User: The target is bacterial acetyl-CoA carboxylase.

Target sequence: MKEITSSMAGTVLNTMAGPGDEVKAGQEVIMLESMKMEIPVESHMDGKVAEVKVSAGDFVNEGDVLIVLE

Starting minibinder sequence: MSRLARRRLEREQARRLQQIFRWLLRQSRAGRLSRREFRNFLRNFLRFGAELNPEVGAKARRQVRELRRAFRRANQ

Predicted complex (target, then binder):
Amino acid sequence: MKEITSSMAGTVLNTMAGPGDEVKAGQEVIMLESMKMEIPVESHMDGKVAEVKVSAGDFVNEGDVLIVLE
Amino acid sequence: MSRLARRRLEREQARRLQQIFRWLLRQSRAGRLSRREFRNFLRNFLRFGAELNPEVGAKARRQVRELRRAFRRANQ
């Protein structure tokens, strides 16, 4: 299972990739706000986005699945 | 807000600051931050720690020494 998970608790500011998009390792795919800091979440691998499980405004915890890759 | 609720909020926020510390340390060790990005994260990390309470602020200042060391090593 290829999943991109949150590195920390925070609120999603925006999503930067959608279903069908190709992403590369190191690419920023989600921007979080945590403690007034903007924290990018990067993909750890190349892949094609199957699903984005979060939207702007959602709160997430460390380890929550944000994006599923094919 | 009650005194118990305030203490719970402070503990949760201190926990979140430690998550940010661990993330910053990983990014610094991996050389993934520009000097400007690193400086910006450190400034906010220190500010939030100081605003939360003196003990967290003091810990944050000690943690910044470790973050700076990691950043310097990755940019040698």

Reply: All structures and effects on binding discussed here are computed predictions, not measurements.

User: What does F41Y do in the binder's second helix?

Reply: Predicted affinity rises, and this mutant becomes the incumbent, the design on which further substitutions are made. F41 rests against target M37 and I39. Tyrosine keeps both contacts and adds a hydrogen bond to the backbone of target E38. The new hydroxyl probably explains the gain, since it supplies a polar attachment without giving up the ring's packing.

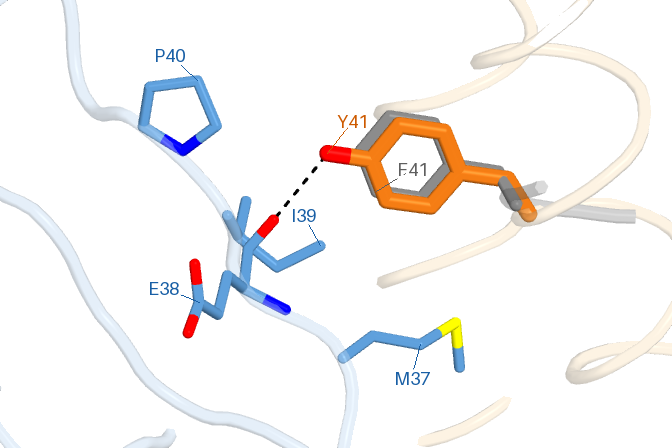
F41Y beside target M37, E38, I39 and P40, with the old side chain in gray, the new one in orange and target residues in blue. Dashes in these pictures mark polar contacts in a single prediction; only those that persist from model to model count as bonds in the text.

User: With Y41 in place, what about N44W, a turn along the same helix?

Reply: Predicted affinity falls sharply, so N44 stays. The small asparagine sits against target M37, whereas the tryptophan mutant cannot be placed on the target with any confidence. There may be too little room for an indole here, though there are no reliable new contacts to confirm that.

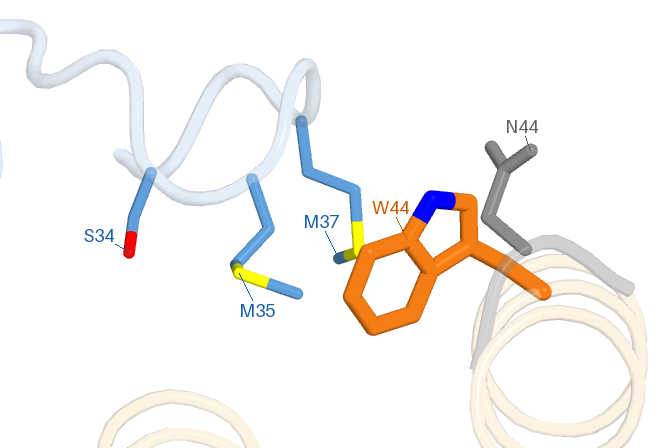
N44W with target S34, M35 and M37.

User: How does L17Y fare in the first helix?

Reply: The calculation disfavors it, and L17 is kept. Either side chain lies against target M35, but the surroundings change. Binder Y41 loses its packing with target M37 and I39, and binder Q19 its packing with target E62, while binder F48 picks up target K36. The larger ring may nudge the helices out of their better fit.

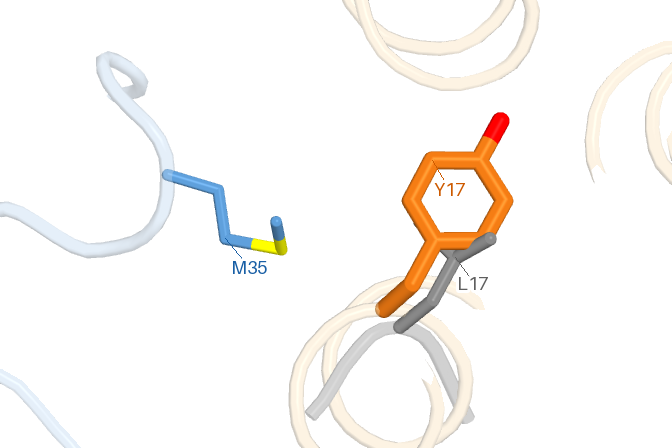
L17Y next to target M35.

User: What happens with W23M, further along that helix?

Reply: Predicted affinity falls. W23 spans target M8, I39 and P40, while methionine reaches only I39 and P40. Binder Q19 trades its backbone hydrogen bond from target A9 to S7 and stops packing against target E62, and binder Y41 loses target I39. New contacts, including a salt bridge from binder R15 to target E62, do not compensate. A flexible chain seems a poor replacement for a broad ring on this nonpolar patch.

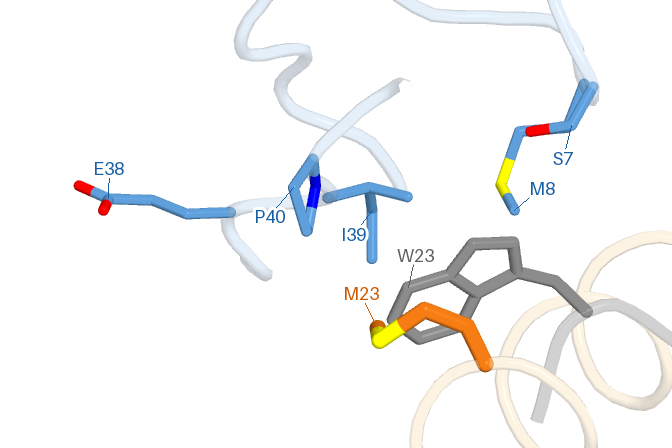
W23M among target S7, M8, E38, I39 and P40.

User: And W23H at the same position?

Reply: This mutant is strongly disfavored, leaving W23 in the incumbent. Histidine still meets target M8, I39 and P40, but binder Q19 loses its hydrogen bond to the target A9 backbone and its packing against target E62. The contacts alone do not explain why it fares worse than methionine. A plausible reading is that the patch needs both size and hydrophobicity, and histidine is smaller and more polar than tryptophan.

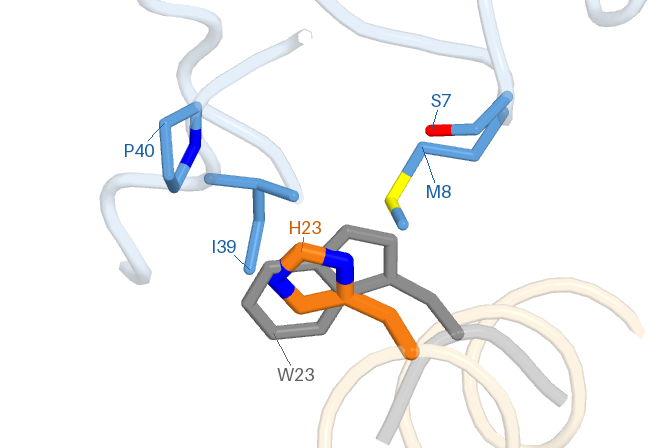
W23H with target S7, M8, I39 and P40.

User: What is the effect of R22L, next door?

Reply: It lowers predicted affinity and is set aside. R22 forms a salt bridge with target E62, whereas leucine finds no lasting partner. Binder Q19 also lets go of target E62 and the A9 backbone, although binder R16 gains a hydrogen bond to that backbone. Losing the charge pair probably costs something directly and may also loosen the polar contacts nearby.

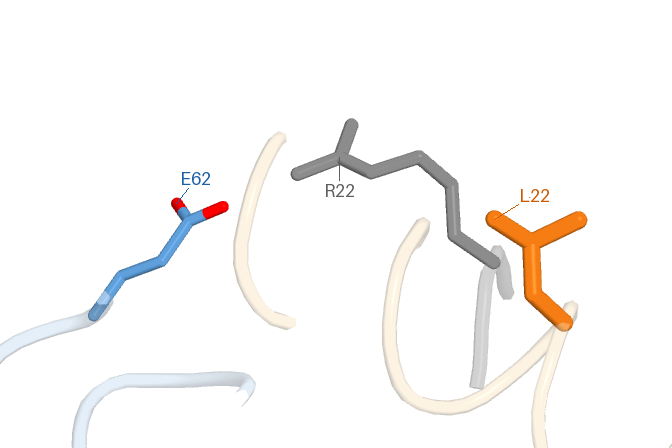
R22L and target E62.

User: How about Q18E, also in the first helix?

Reply: Predicted affinity is about the same, so the incumbent keeps Q18. Neither glutamine nor glutamate makes a persistent contact with the target, which is probably why the added negative charge matters little.

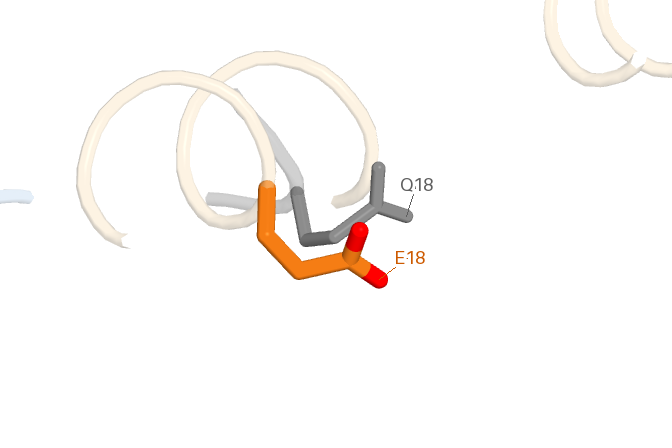
Q18E, with no target residue near enough to be drawn.

User: Back at position 22, what does R22Y give?

Reply: It is disfavored by the calculation, and R22 remains. The salt bridge to target E62 disappears, and tyrosine makes no stable contact in its place. Binder R15 pairs with E62 instead, but binder R47 comes close to the like-charged target K36, and binder Y41 slips off target I39. Together with the leucine mutant, this suggests that position 22 contributes through its positive charge, which bulk cannot replace.

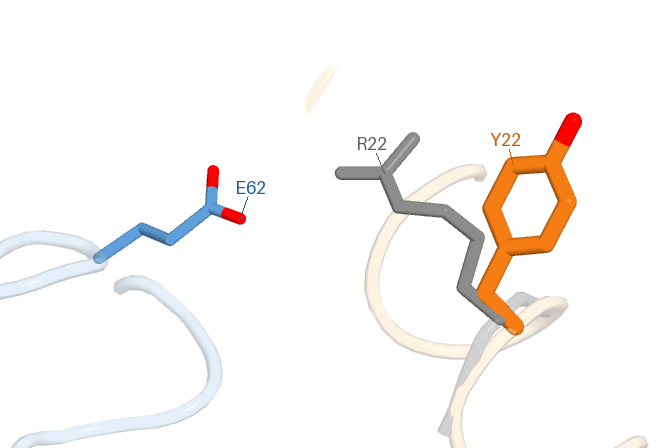
R22Y shown with target E62.

User: What does the calculation make of I20Q in the first helix?

Reply: Predicted affinity drops steeply, and I20 is retained. Isoleucine nestles among target M8, S34, M35 and M37, while the glutamine mutant has no dependable bound arrangement. The likely reason is that a polar amide gives up water on entering this methionine-rich site and finds few hydrogen-bond partners in return.

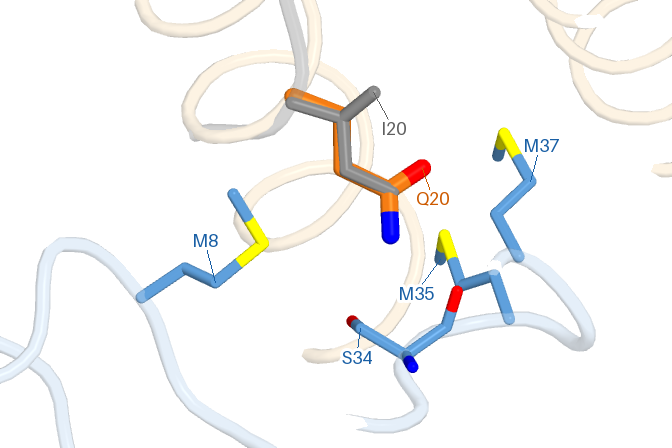
I20Q laid onto the incumbent's pose, with target M8, S34, M35 and M37.

User: What about F48A in the second helix?

Reply: Predicted affinity rises by a large margin, making F41Y+F48A the incumbent. F48 presses against target M35, whereas alanine only grazes M35 and M37, and binder Y41 also stops packing against target M37. The contacts therefore do not explain the gain. One possibility is that the phenyl ring crowds the target's M35 loop, and removing it lets the binder settle more comfortably.

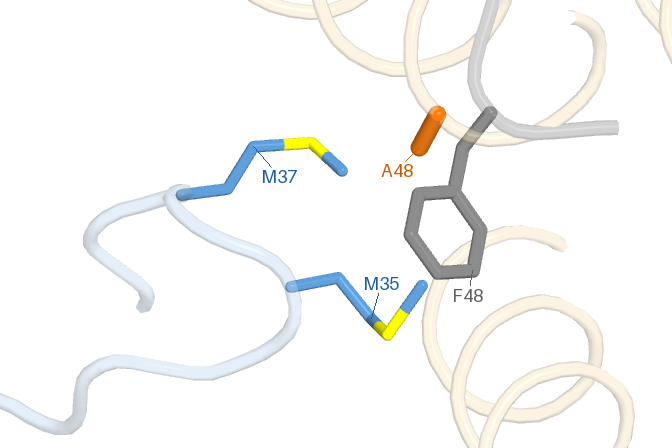
F48A beside target M35 and M37.

User: On that background, what does R32K do in the binder's loop?

Reply: The prediction hardly moves, and R32 stays. Both arginine and lysine form a salt bridge with target E42, so either long, positively charged side chain appears to serve.

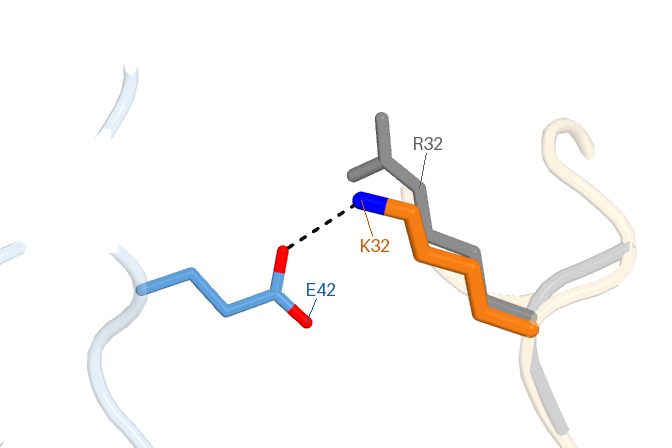
R32K with target E42.

User: How does Q19F turn out in the first helix?

Reply: The calculation disfavors it heavily, so Q19 is kept. Glutamine lies against target M8 and forms hydrogen bonds to target E62 and the A9 backbone. Phenylalanine touches target S7 and M8 but can make neither bond. Binder I20 also shifts away from target S34 and M35 toward I39. Binder R15 gains a salt bridge to target E62 and binder Y41 regains target M37, yet these apparently cannot replace the amide's bonds and the original seating of I20.

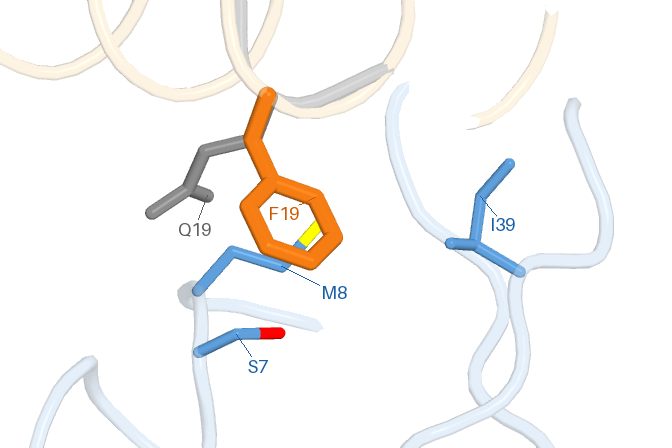
Q19F with target S7, M8 and I39, the old binder laid onto the new pose.

User: And Q13T, earlier in that helix?

Reply: Predicted affinity falls, and the incumbent stands. Both residues contact target M35. Nearby, binder R16 leaves target F59 and forms a hydrogen bond to target S34, while binder Y41 recovers target M37. These exchanges give no clear cause. Threonine is shorter and branches close to the backbone, which generally suits a helix less well and may be the cost here.

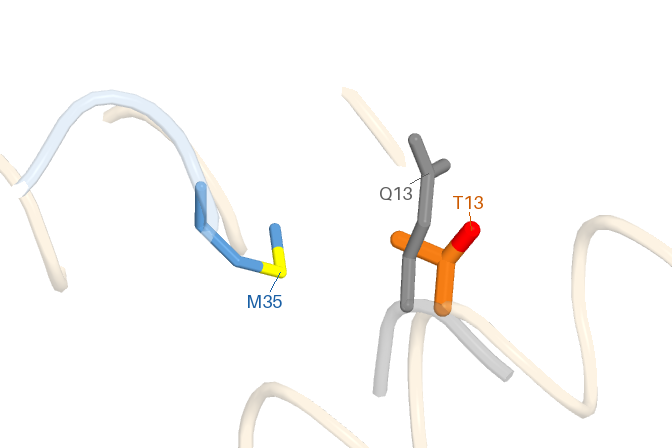
Q13T next to target M35.

User: What does R16Q change, a turn further on?

Reply: Predicted affinity is essentially unchanged, so R16 carries on. Arginine lies along target A9, M35 and F59, and glutamine keeps A9 and M35. Neither the positive charge nor the reach to F59 seems essential at this position.

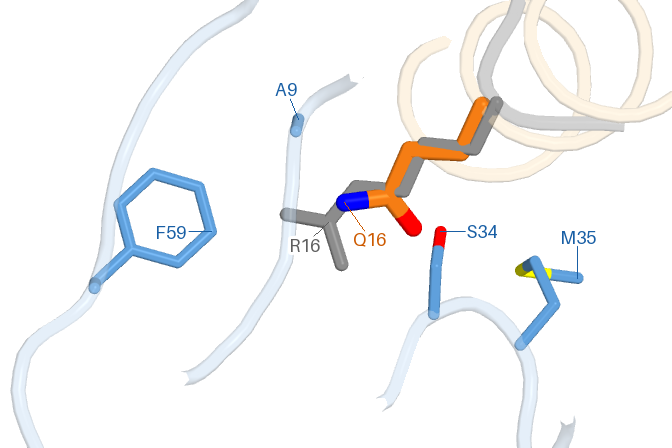
R16Q among target A9, S34, M35 and F59.

User: What is the result of F45L in the second helix?

Reply: It comes out about level with the incumbent and is not adopted. Phenylalanine and leucine each just brush target M37, suggesting that the aromatic ring adds little to the interface.

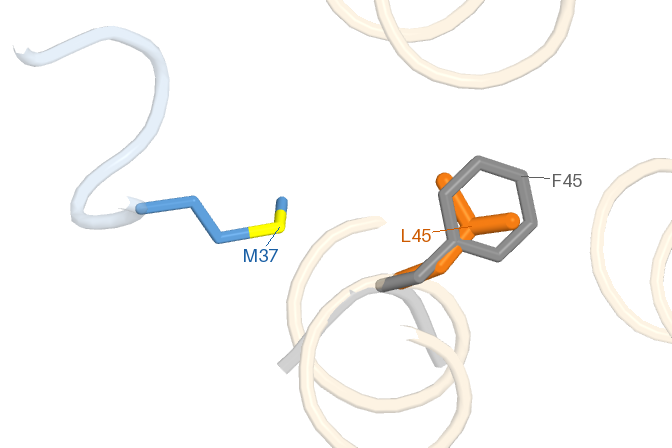
F45L and target M37.

User: Returning to position 13, what about Q13M?

Reply: The calculation has no real preference, and Q13 remains. Methionine rests against target M35 as glutamine does. Set beside the threonine mutant, this suggests that a longer side chain without a branch near the backbone matters more here than polarity.

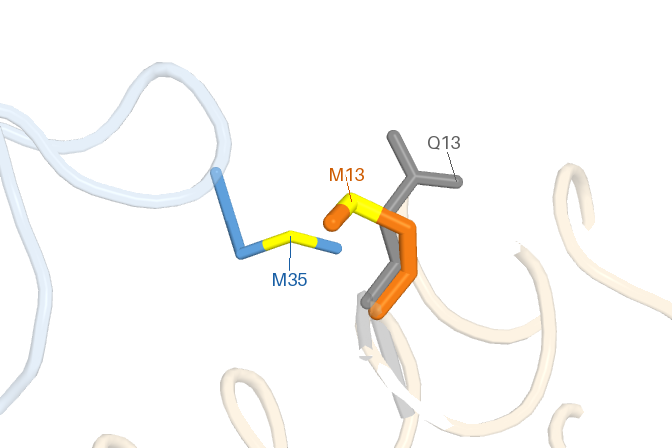
Q13M with target M35.

User: How does F45M compare with the incumbent?

Reply: Predicted affinity holds roughly steady, so F45 is kept. Methionine turns a glancing touch on target M37 into fuller packing, and binder Y41 regains its contact with M37 too. As with leucine, the change makes little difference, so added contact need not bring a predicted gain.

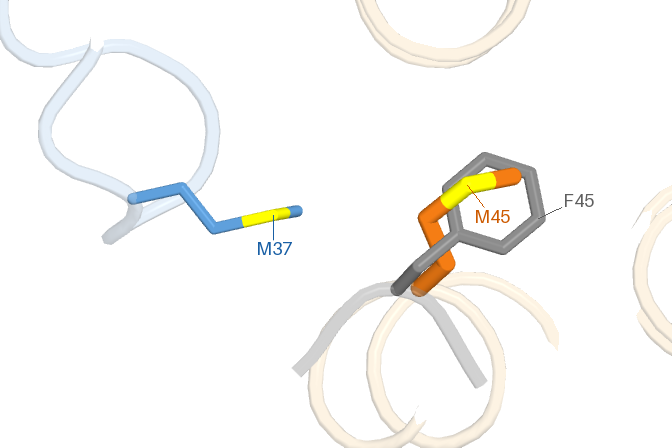
F45M beside target M37.

User: What happens with R16S in the first helix?

Reply: Predicted affinity falls, and the incumbent keeps R16. Where arginine packs against target A9, M35 and F59, serine only skims M8, A9, S34 and M35. A new salt bridge from binder R15 to target E62 does not make up the difference. Since glutamine is tolerated, the position probably needs enough length to cover target A9 and M35.

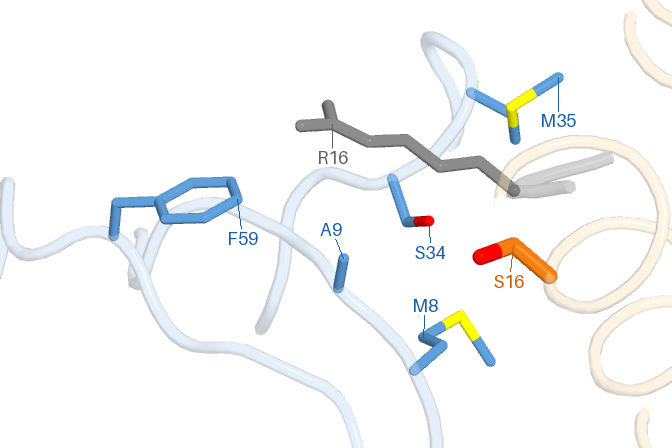
R16S among target M8, A9, S34, M35 and F59.

User: Which design is best overall?

Reply: It is F41Y+F48A, with a predicted affinity far above that of the starting design and a confidently modelled interface.

Its sequence is: MSRLARRRLEREQARRLQQIFRWLLRQSRAGRLSRREFRNYLRNFLRAGAELNPEVGAKARRQVRELRRAFRRANQ

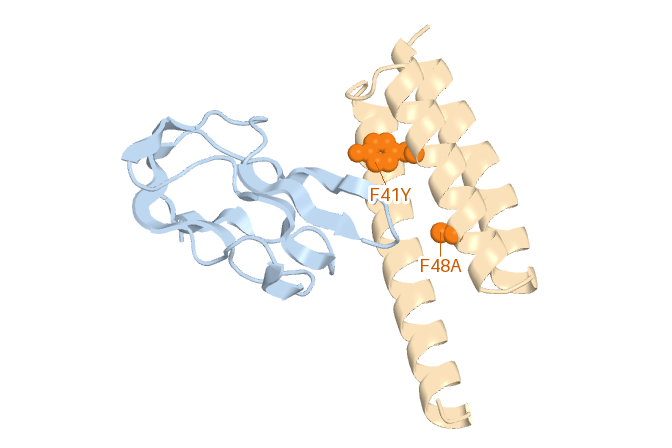
The whole final complex, with the target in pale blue, the binder in pale orange and the side chains changed by F41Y+F48A as orange spheres.

User: What does this target want from a binder?

Reply: The predictions favor a hydrophobic center with specific polar contacts around it. On the binder's first helix, I20 fits among target M8, M35 and M37, and the broad ring of W23 covers target M8, I39 and P40. Beside them, binder Q19 supplies an amide for target E62 and the A9 backbone, and binder R22 supplies a positive charge for E62. Binder positions 13 and 16 do best with long side chains against target M35, with glutamine or methionine serving at 13 and arginine or glutamine at 16.

On the second helix, the calculation prefers tyrosine at 41, which reaches the target E38 backbone, and compact residues facing target M35 and M37, namely asparagine at 44 and alanine at 48. In the binder's loop, arginine or lysine at 32 pairs with target E42. Binder positions 18 and 45 tolerate the substitutions tried.

The predictions argue against a polar residue at 20, a smaller one at 23, and losing the hydrogen bonds at 19 or the charge at 22. They also disfavor short side chains at 13 and 16, and bulky aromatic rings at 17, 44 and 48, where the binder meets the target's M35 and M37.